# Nanobody variants against a DUF4440 domain-containing protein

The target was a DUF4440 domain-containing protein from Maritimibacter.

Target sequence: MTSLDDTPAAESLWAEEENFWLEGPDFYRAHMVPDAVMDFPEPTGLLKGEQVLNALENAPRWDSVSFFDRDVEKLGNKARLTYRAEGKRDGVAAYVAKCESVYVKSAGDWLLTCHKQVPLER

Starting nanobody, numbered sequentially along the chain: EVQLVESGGGLVQPGRSLTLSCAASGFIVSDELVGWYRQAPGKQRELVAAIYGEIEMYADSVKGRFTISRDNAKNSIYLQMNSLRPEDTALYYCAAFLGSDDSGKQYWGQGTQVTVSS

Here is the predicted structure of the unmutated complex.
Amino acid sequence: MTSLDDTPAAESLWAEEENFWLEGPDFYRAHMVPDAVMDFPEPTGLLKGEQVLNALENAPRWDSVSFFDRDVEKLGNKARLTYRAEGKRDGVAAYVAKCESVYVKSAGDWLLTCHKQVPLER
Amino acid sequence: EVQLVESGGGLVQPGRSLTLSCAASGFIVSDELVGWYRQAPGKQRELVAAIYGEIEMYADSVKGRFTISRDNAKNSIYLQMNSLRPEDTALYYCAAFLGSDDSGKQYWGQGTQVTVSS
């Protein structure tokens, strides 16, 4: 399945994944399904739908993010991304996490349906 | 037709265990985001646990005590609830989000009551 990383569809998914780290609530609302489920580290925890958007209203976004060990598994109209992220923001130590995201293709667009971050110890 | 049928609720004492079951029809459980929600009286419905492929997700209040699982042959999902507490008392719903079929419809079962009381 890793042979799909270089396809135009895979590049589009990685660009969209990056924007979920960098962009705010307007991007999320436009690019996630209404009942998307996101599992973030404590204290944020497990959020669904509007809870995700509410959490973002007061959250700083990352200045930059890099993805490593990327893998895309595409099954029909669904795609699963797995990766290790390094997020950076001025005045904060780099954040490293193992991540998984699932997208569904709906009406020609890829929409995020779930996302999980597990922090990695340095 | 999409259907979700919960079972396994009941009255138990604190510290005991229960297993909830949800039999699904009209879609393949392993292909979709499915999970368990609960609603206590006077509170909003909250997501307790969800599973999508190999990804398991849990609310902080149940981590280490509850386990979601799937049986693909029976097209069913389960919630193993250990070390139950009075605050786990709620109506528990099985739910599925079928993003690709009907523009992101979420489907619900009728609920099964779990009551944790001395």
């Amino acid at each position: 399945m890793t042979s799909l990383d270089d396809t135009p569809a895979a590049e589009s998914l990685w660009a969209e994944e990056e924007n979920f780290w960098l962009e705010g609530p307007d991007f999320y609302r436009a690019h996630m399904v209404p009942d998307a489920v996101m599992d973030f580290p404590e204290p944020t925890g497990l959020l669904k739908g509007e809870q995700v958007l509410n959490a973002l209203e007061n959250a700083p976004r990352w200045d930059s993010v890099s993805f490593f060990d990327r893998d895309v598994e595409k099954l029909g109209n669904k795609a699963r991304l797995t990766y290790r992220a390094e997020g950076k923001r001025d005045g904060v130590a780099a954040y490293v996490a193992k991540c998984e995201s699932v997208y569904v293709k709906s009406a020609g667009d890829w929409l995020l349906t779930c996302h999980k971050q597990v922090p990695l110890e340095r | 037709e999409v259907q979700l049928v919960e079972s396994g609720g009941g009255l138990v004492q604190p510290g005991r265990s229960l297993t909830l079951s949800c039999a699904a029809s009209g879609f393949i459980v392993s292909d979709e985001l499915v999970g368990w929600y609960r609603q206590a009286p006077g509170k909003q419905r909250e997501l307790v646990a969800a599973i999508y492929g190999e990804i398991e997700m849990y609310a902080d209040s149940v981590k280490g005590r509850f386990t979601i699982s799937r049986d693909n042959a029976k097209n069913s999902i389960y919630l193993q609830m250990n070390s139950l507490r009075p605050e786990d008392t709620a109506l528990y719903y099985c739910a599925a989000f079928l993003g690709s079929d009907d523009s992101g419809k979420q489907y619900w079962g009728q609920g099964t009551q779990v009551t944790v009381s001395s």

All structures and binding outcomes described here were computed, not measured.

## I55W and E56Y

The first design put two aromatics into the nanobody's CDR2, where I55 lay against the target's E100 and K116, and E56 made a backbone hydrogen bond to K116. It scored below its parent, the starting nanobody. The model could not place it reliably, so there were no new contacts to read. Two bulky neighbours may have crowded the target strand carrying K116.

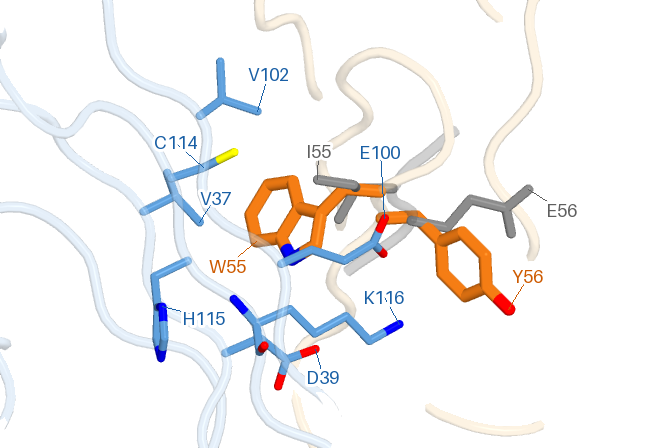
I55W and E56Y laid onto the parent's pose, with old side chains gray, new ones orange and target residues, including E100 and K116, blue. The close-ups each come from a single predicted structure, whose polar contacts are dashed; the discussion ignores those that don't recur across predictions.

## Y52F and I55A

One change removed the hydroxyl from Y52, which rested on target residues K78, V102, T113 and C114; the other cut I55 back to a methyl group. Predicted affinity was lower, and no dependable binding mode emerged. Alanine probably could not reach the target's E100 and K116, though the missing hydroxyl might also have mattered.

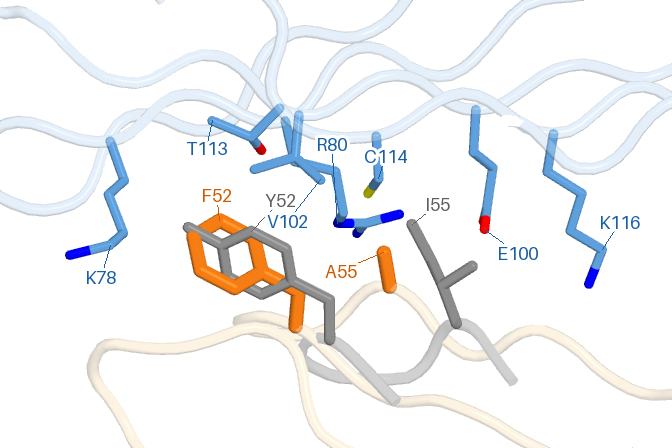
Y52F and I55A with target residues K78, E100, V102, C114 and K116.

## A59F

A59, in CDR2, only grazed the target's L46. With phenylalanine there, the nanobody was expected to be a weaker binder. Its placement was uncertain, but a nearby leucine apparently did not mean there was room for a ring.

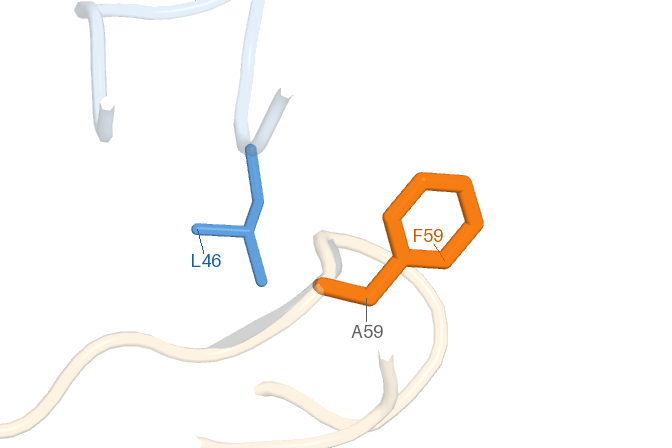
A59F overlaid on the parent's pose beside target L46.

## Y52I and Y58W

Isoleucine replaced Y52 over the target patch around V102 and C114, while tryptophan replaced Y58, which brushed target D39 and L46. This design was less likely to bind, by the model, and had no well-defined pose. Either branching near the backbone at 52 or added bulk at 58 could have been responsible.

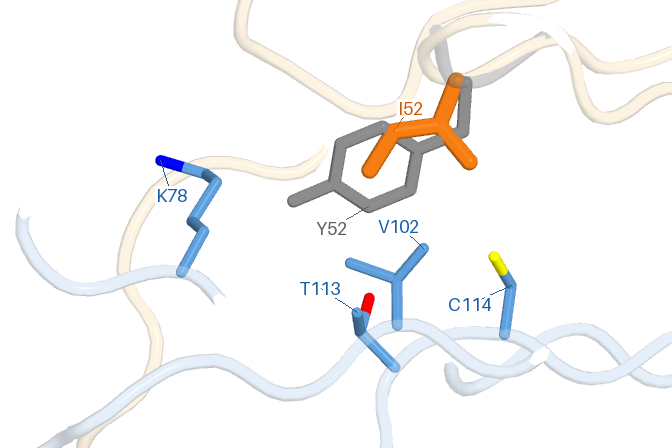
Y52I on the parent's pose, with target K78, V102, T113 and C114.

## E56D and G99W

E56, with its backbone bond to target K116, was shortened to aspartate. In CDR3, G99, which scarcely met the target's V104 and S106, became tryptophan. The pair scored below the parent and gave no trustworthy complex. The indole may have been too large for the space, but its effect could not be separated from the aspartate's.

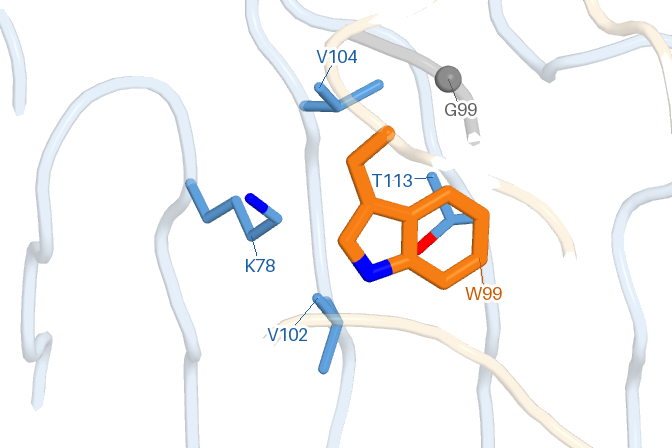
G99W among target residues K78, V102, V104 and T113.

## Y52F and M57E

Y52F, over target V102 and C114, was now combined with glutamate in place of M57, a CDR2 residue lying across the target's V37, D39, L46 and C114. Predicted affinity was far lower. Although no reliable structure resulted, glutamate was the natural suspect: it would have brought a negative charge into a largely nonpolar site beside the acidic D39.

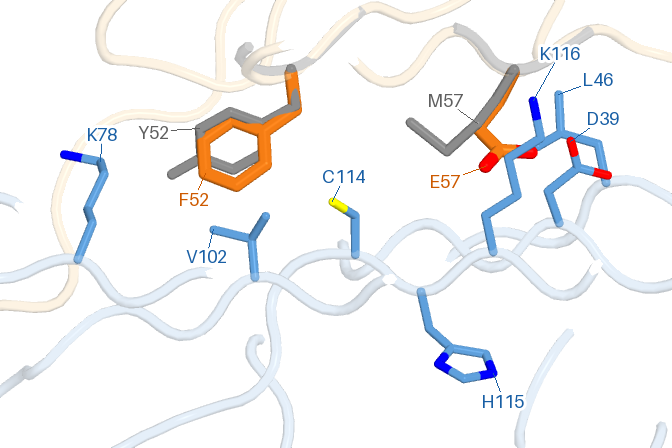
M57E and Y52F superposed on the parent's pose, near target D39, L46, V102 and C114.

## I55V and E56Y

Valine trimmed I55 where it met target E100 and K116, and tyrosine again replaced E56, the backbone partner of K116. The result was expected to bind more weakly and could not be positioned with confidence. Both designs containing E56Y had lost ground, but both also altered I55, so the cause stayed ambiguous.

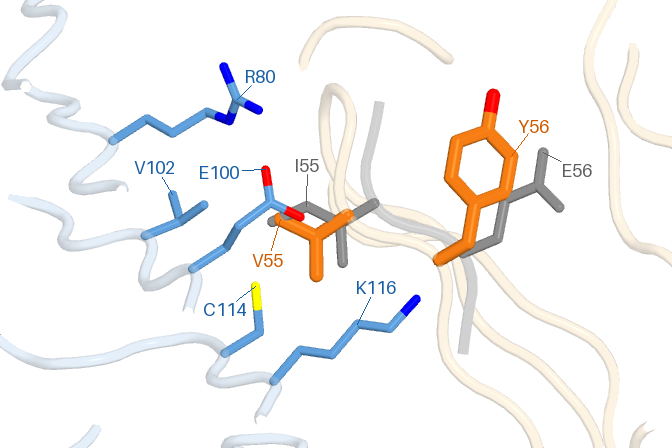
I55V and E56Y with target R80, E100, V102 and K116.

## G99L

G99, in marginal contact with the target's V104 and S106, was changed to leucine alone. This design scored above the starting nanobody and became the parent. L99 settled against target V33 and T113, plausibly covering nonpolar surface that glycine had left open. Elsewhere, the nanobody's E54 came to rest on target R80, and Y58 gained a backbone hydrogen bond to target D39.

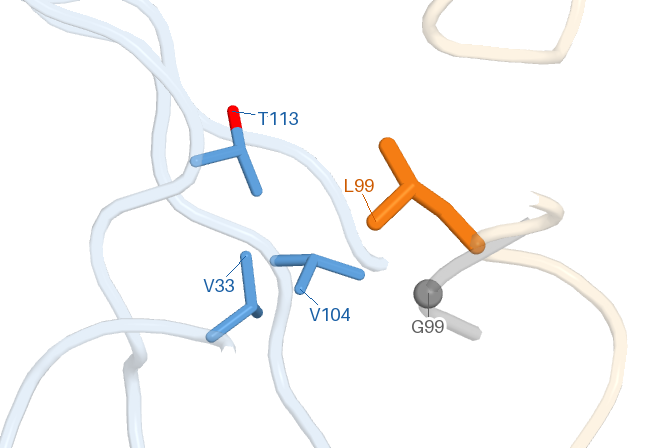
G99L with target residues V33, V104 and T113.

## M57K

In the new parent, M57 sat on target V37, D39 and C114. Substituting lysine made the nanobody far less likely to bind, by the model, and left its pose unresolved. Lysine might have paired with D39, yet designs with either charge at 57 had now fared badly. The site probably needed an uncharged side chain that was cheap to bury.

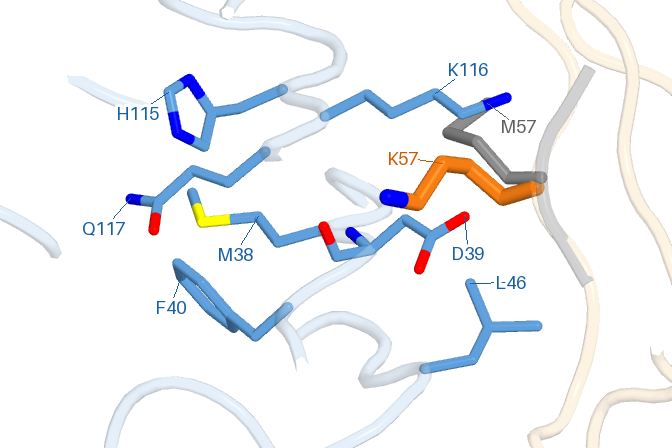
M57K laid onto the parent's pose, near target D39, L46 and K116.

## F97D and Q106T

Two CDR3 residues changed together: F97, which leaned on the target's V33 and D35, and Q106, which only skimmed target D35 and K48. Predicted affinity was far higher, and both changes were carried forward.

D97 formed a salt bridge with K48, and T106 hydrogen-bonded to the same lysine. D97 also lay against the like-charged D35, a cost that engaging K48 seemingly outweighed. How the gain divided between the two changes was unclear.

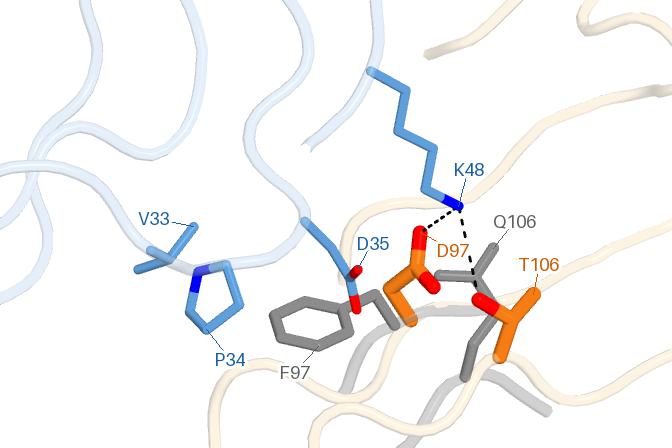
F97D and Q106T with target V33, P34, D35 and K48.

## Y58L

Leucine replaced Y58, which made a backbone hydrogen bond to target D39. The design scored about level with the parent, and the change was not kept. L58 lacked that bond and only brushed target D39 and L46, while the neighbouring M57 regained contact with L46. These small shifts may have cancelled, and the ring itself appeared dispensable.

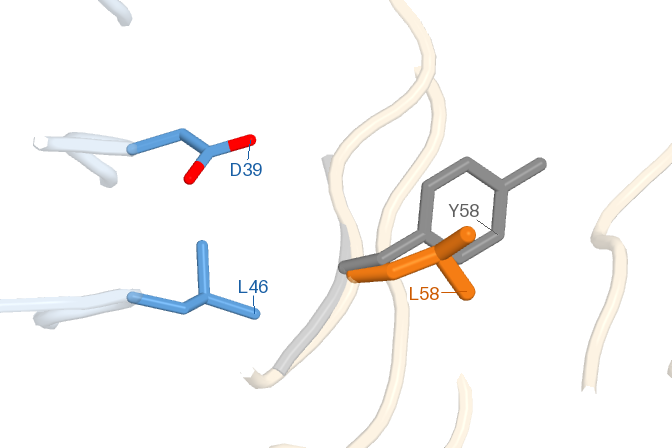
Y58L beside target D39 and L46.

## D31P and D97F

In CDR1, proline replaced D31, which had a backbone hydrogen bond to target K78. D97, salt-bridged to target K48, reverted to phenylalanine. This was expected to be a far weaker binder, and no convincing complex was found. The reversion removed the charge that paired with K48, and proline may also have distorted CDR1.

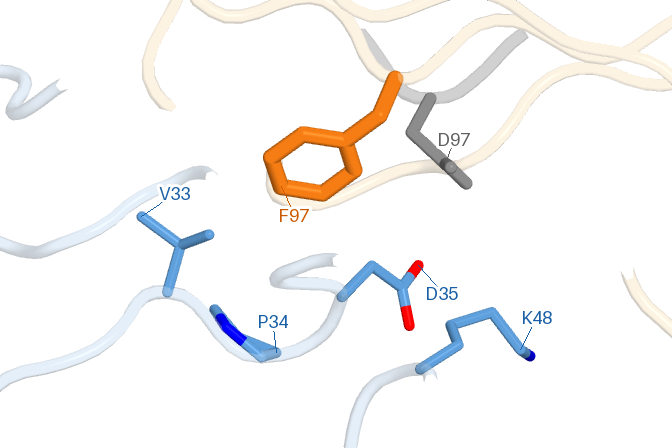
D97F with target residues V33, P34, D35 and K48.

## Y52L

Y52, spread over target K78, V102, T113 and C114, became leucine. The design was more likely to bind, by the model, and took over as parent. L52 touched only V102 and C114, so extra contact did not explain the gain. A compact aliphatic group perhaps suited that nonpolar pair better. The earlier isoleucine had a different shape and came with Y58W, so it offered no clean comparison.

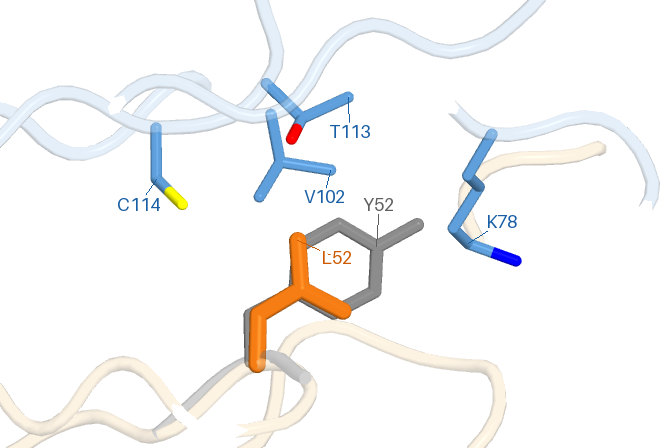
Y52L with target K78, V102, T113 and C114.

## D97K and D102L

Lysine reversed the charge of D97, next to target D35 and K48, and leucine replaced D102, a CDR3 residue just within reach of target S106. The design scored far below the parent, without a credible pose. Lysine could in principle have paired with D35, but trading attraction to K48 for repulsion probably cost more. The share due to D102L was unknown.

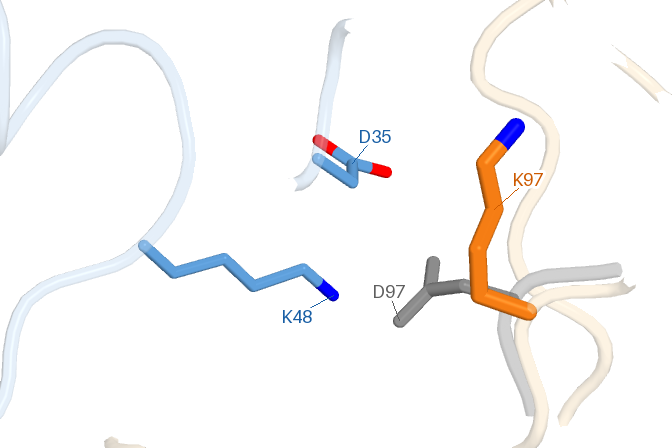
D97K with target D35 and K48.

## D97V and G104H

Valine replaced D97, which bridged to target K48 while sitting close to D35. Further along CDR3, histidine replaced G104, which hardly contacted D35. Predicted affinity was higher, and this became the parent.

H104 lay on target V33 and hydrogen-bonded to target S106, which also gained a bond from the nanobody's D102. V97 merely grazed D35. The salt bridge was gone, as were the hydrogen bonds from Y37 to target K48 and from Y58 to target D39, and I55's contact with target V102. The new CDR3 contacts and relief of the repulsion with D35 presumably outweighed those losses, though neither change was tested alone.

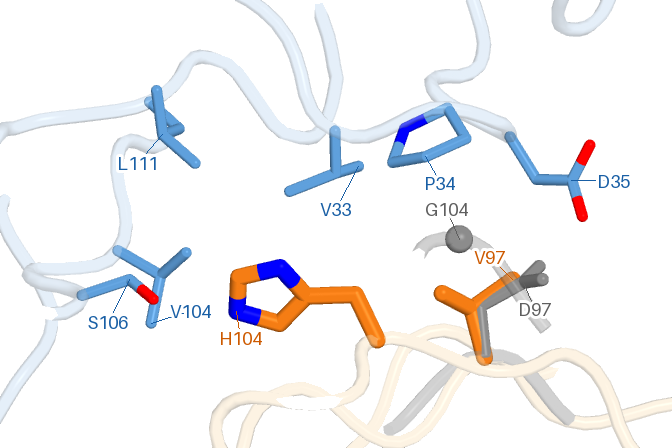
G104H and D97V, with the previous nanobody laid onto the new pose, near target V33, D35 and S106.

## L52Y and D102F

L52, on target V102 and C114, returned to tyrosine, and D102, now hydrogen-bonded to target S106, became phenylalanine. The model rated this design less likely to bind.

Y52 recovered its contacts with target K78 and T113, and salt bridges appeared from the nanobody's E54 and K63 to target R80 and D39, respectively. However, F102 simply rested on S106, H104 lost its bond to that serine, and L99 lost a contact with K78. Tyrosine had already scored below leucine at 52, and losing the bonds to S106 may have added to the cost.

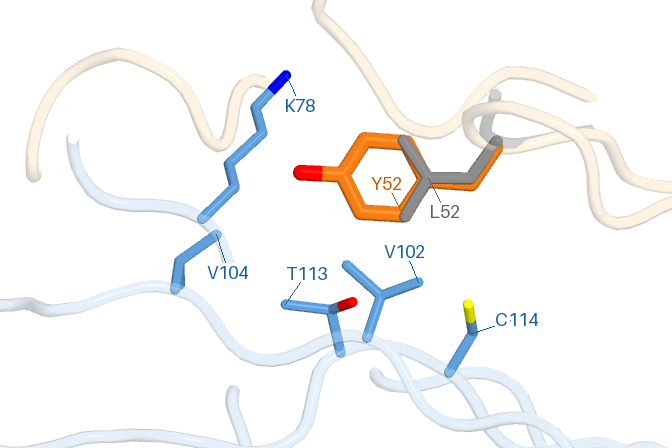
L52Y among target K78, V102, V104, T113 and C114.

## L33H

The nanobody's L33, in CDR1, sat against target V37 and was changed to histidine. Predicted affinity fell far below the parent's. H33 still touched V37; elsewhere H104 lost its bond to target S106, and K63 gained a salt bridge to target D39. Those contacts hardly explained so large a drop, which may have reflected burying a polar ring against valine.

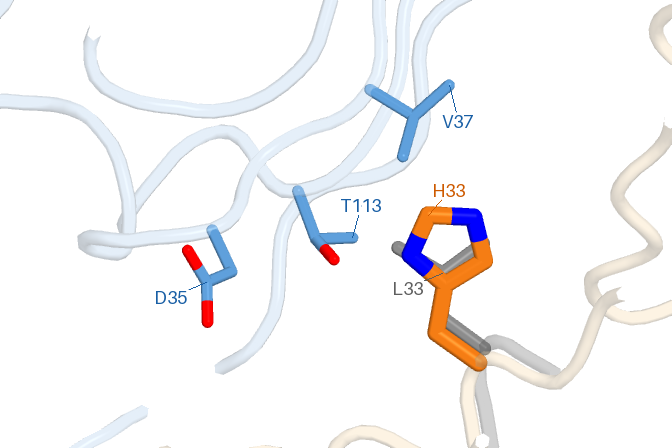
L33H with target residues D35, V37 and T113.

## T106Y

Tyrosine replaced the nanobody's T106, which in this parent hydrogen-bonded to target D35. The design scored below the parent. Y106 lay against target D35 and K48 without that bond, and the bridge from K63 to target D39 appeared again. A short side chain with a well-placed hydroxyl seemed to suit this charged patch better than a large ring.

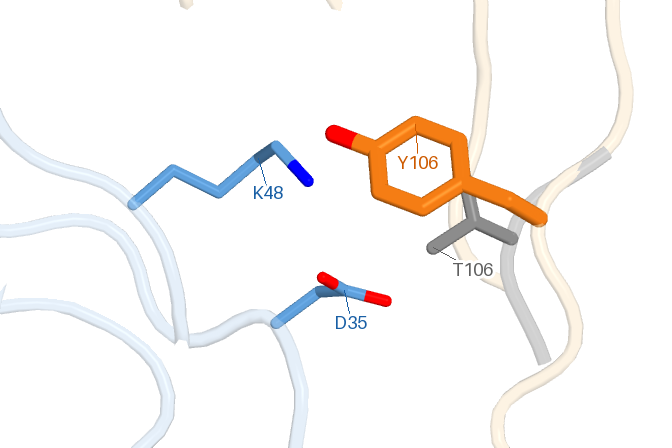
T106Y beside target D35 and K48.

## L33V

The nanobody's L33, resting on target V37, was shortened to valine. This was expected to be a weaker binder. The valine scarcely reached V37 and H104 lost its bond to target S106, although Y37 regained a hydrogen bond to target K48 and V97 made fuller contact with target D35. Together with the histidine result, this suggested that position 33 needed both leucine's reach and its nonpolar character.

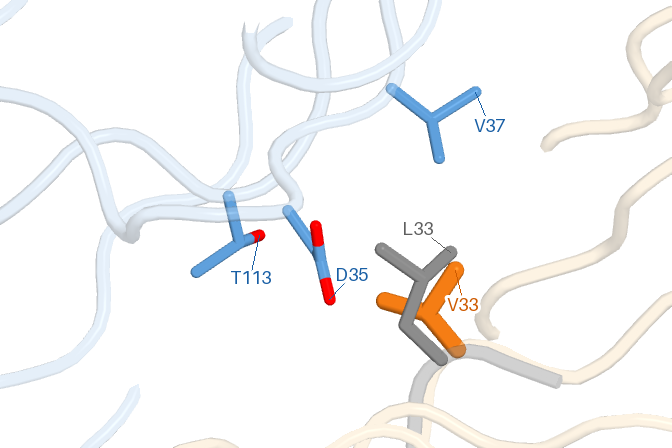
L33V with target residues D35, V37 and T113.

## The best design and what the target favored

The best design was the one produced by D97V and G104H. Relative to the starting nanobody it carried Y52L, F97V, G99L, G104H and Q106T. Its predicted affinity was far higher, and its interface was modelled with confidence.

Final sequence: EVQLVESGGGLVQPGRSLTLSCAASGFIVSDELVGWYRQAPGKQRELVAAILGEIEMYADSVKGRFTISRDNAKNSIYLQMNSLRPEDTALYYCAAVLLSDDSHKTYWGQGTQVTVSS

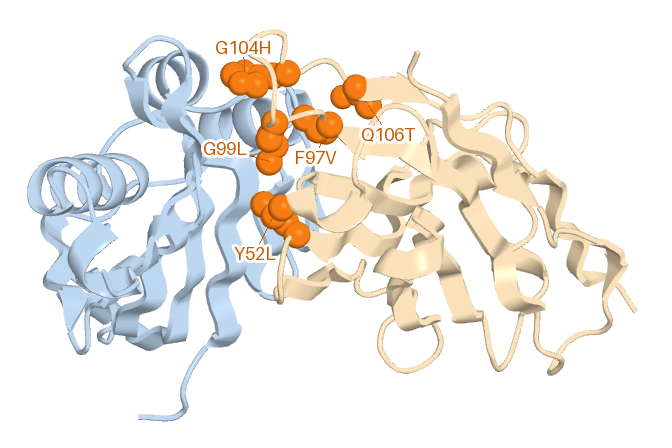
The final complex, with the target pale blue, the nanobody pale orange and side chains that differ from the start as orange spheres.

The predictions favored medium-sized nonpolar side chains over the target's strands: L33 and framework L47 on target V37, L52 on target V102 and C114, M57 across target V37, D39 and C114, and L99 against target T113 and K78. I55 covered target E100 and K116, while D31 and E56 made backbone hydrogen bonds to target K78 and K116, respectively.

At the target's loops, they favored polar CDR3 partners: D102 and H104 for target S106, and T106 for target D35. Position 97 did well as aspartate or valine, each introduced alongside another change.

They most clearly disfavored charge at 57, histidine or a shorter side chain at 33, and aromatic rings at 52, 59 and 106. Designs with lysine or phenylalanine at 97, tryptophan at 99, or changes at 55 and 56 also scored lower, though always with a second change present. More contacts did not reliably raise predicted affinity; matching size and polarity to each patch appeared to matter more.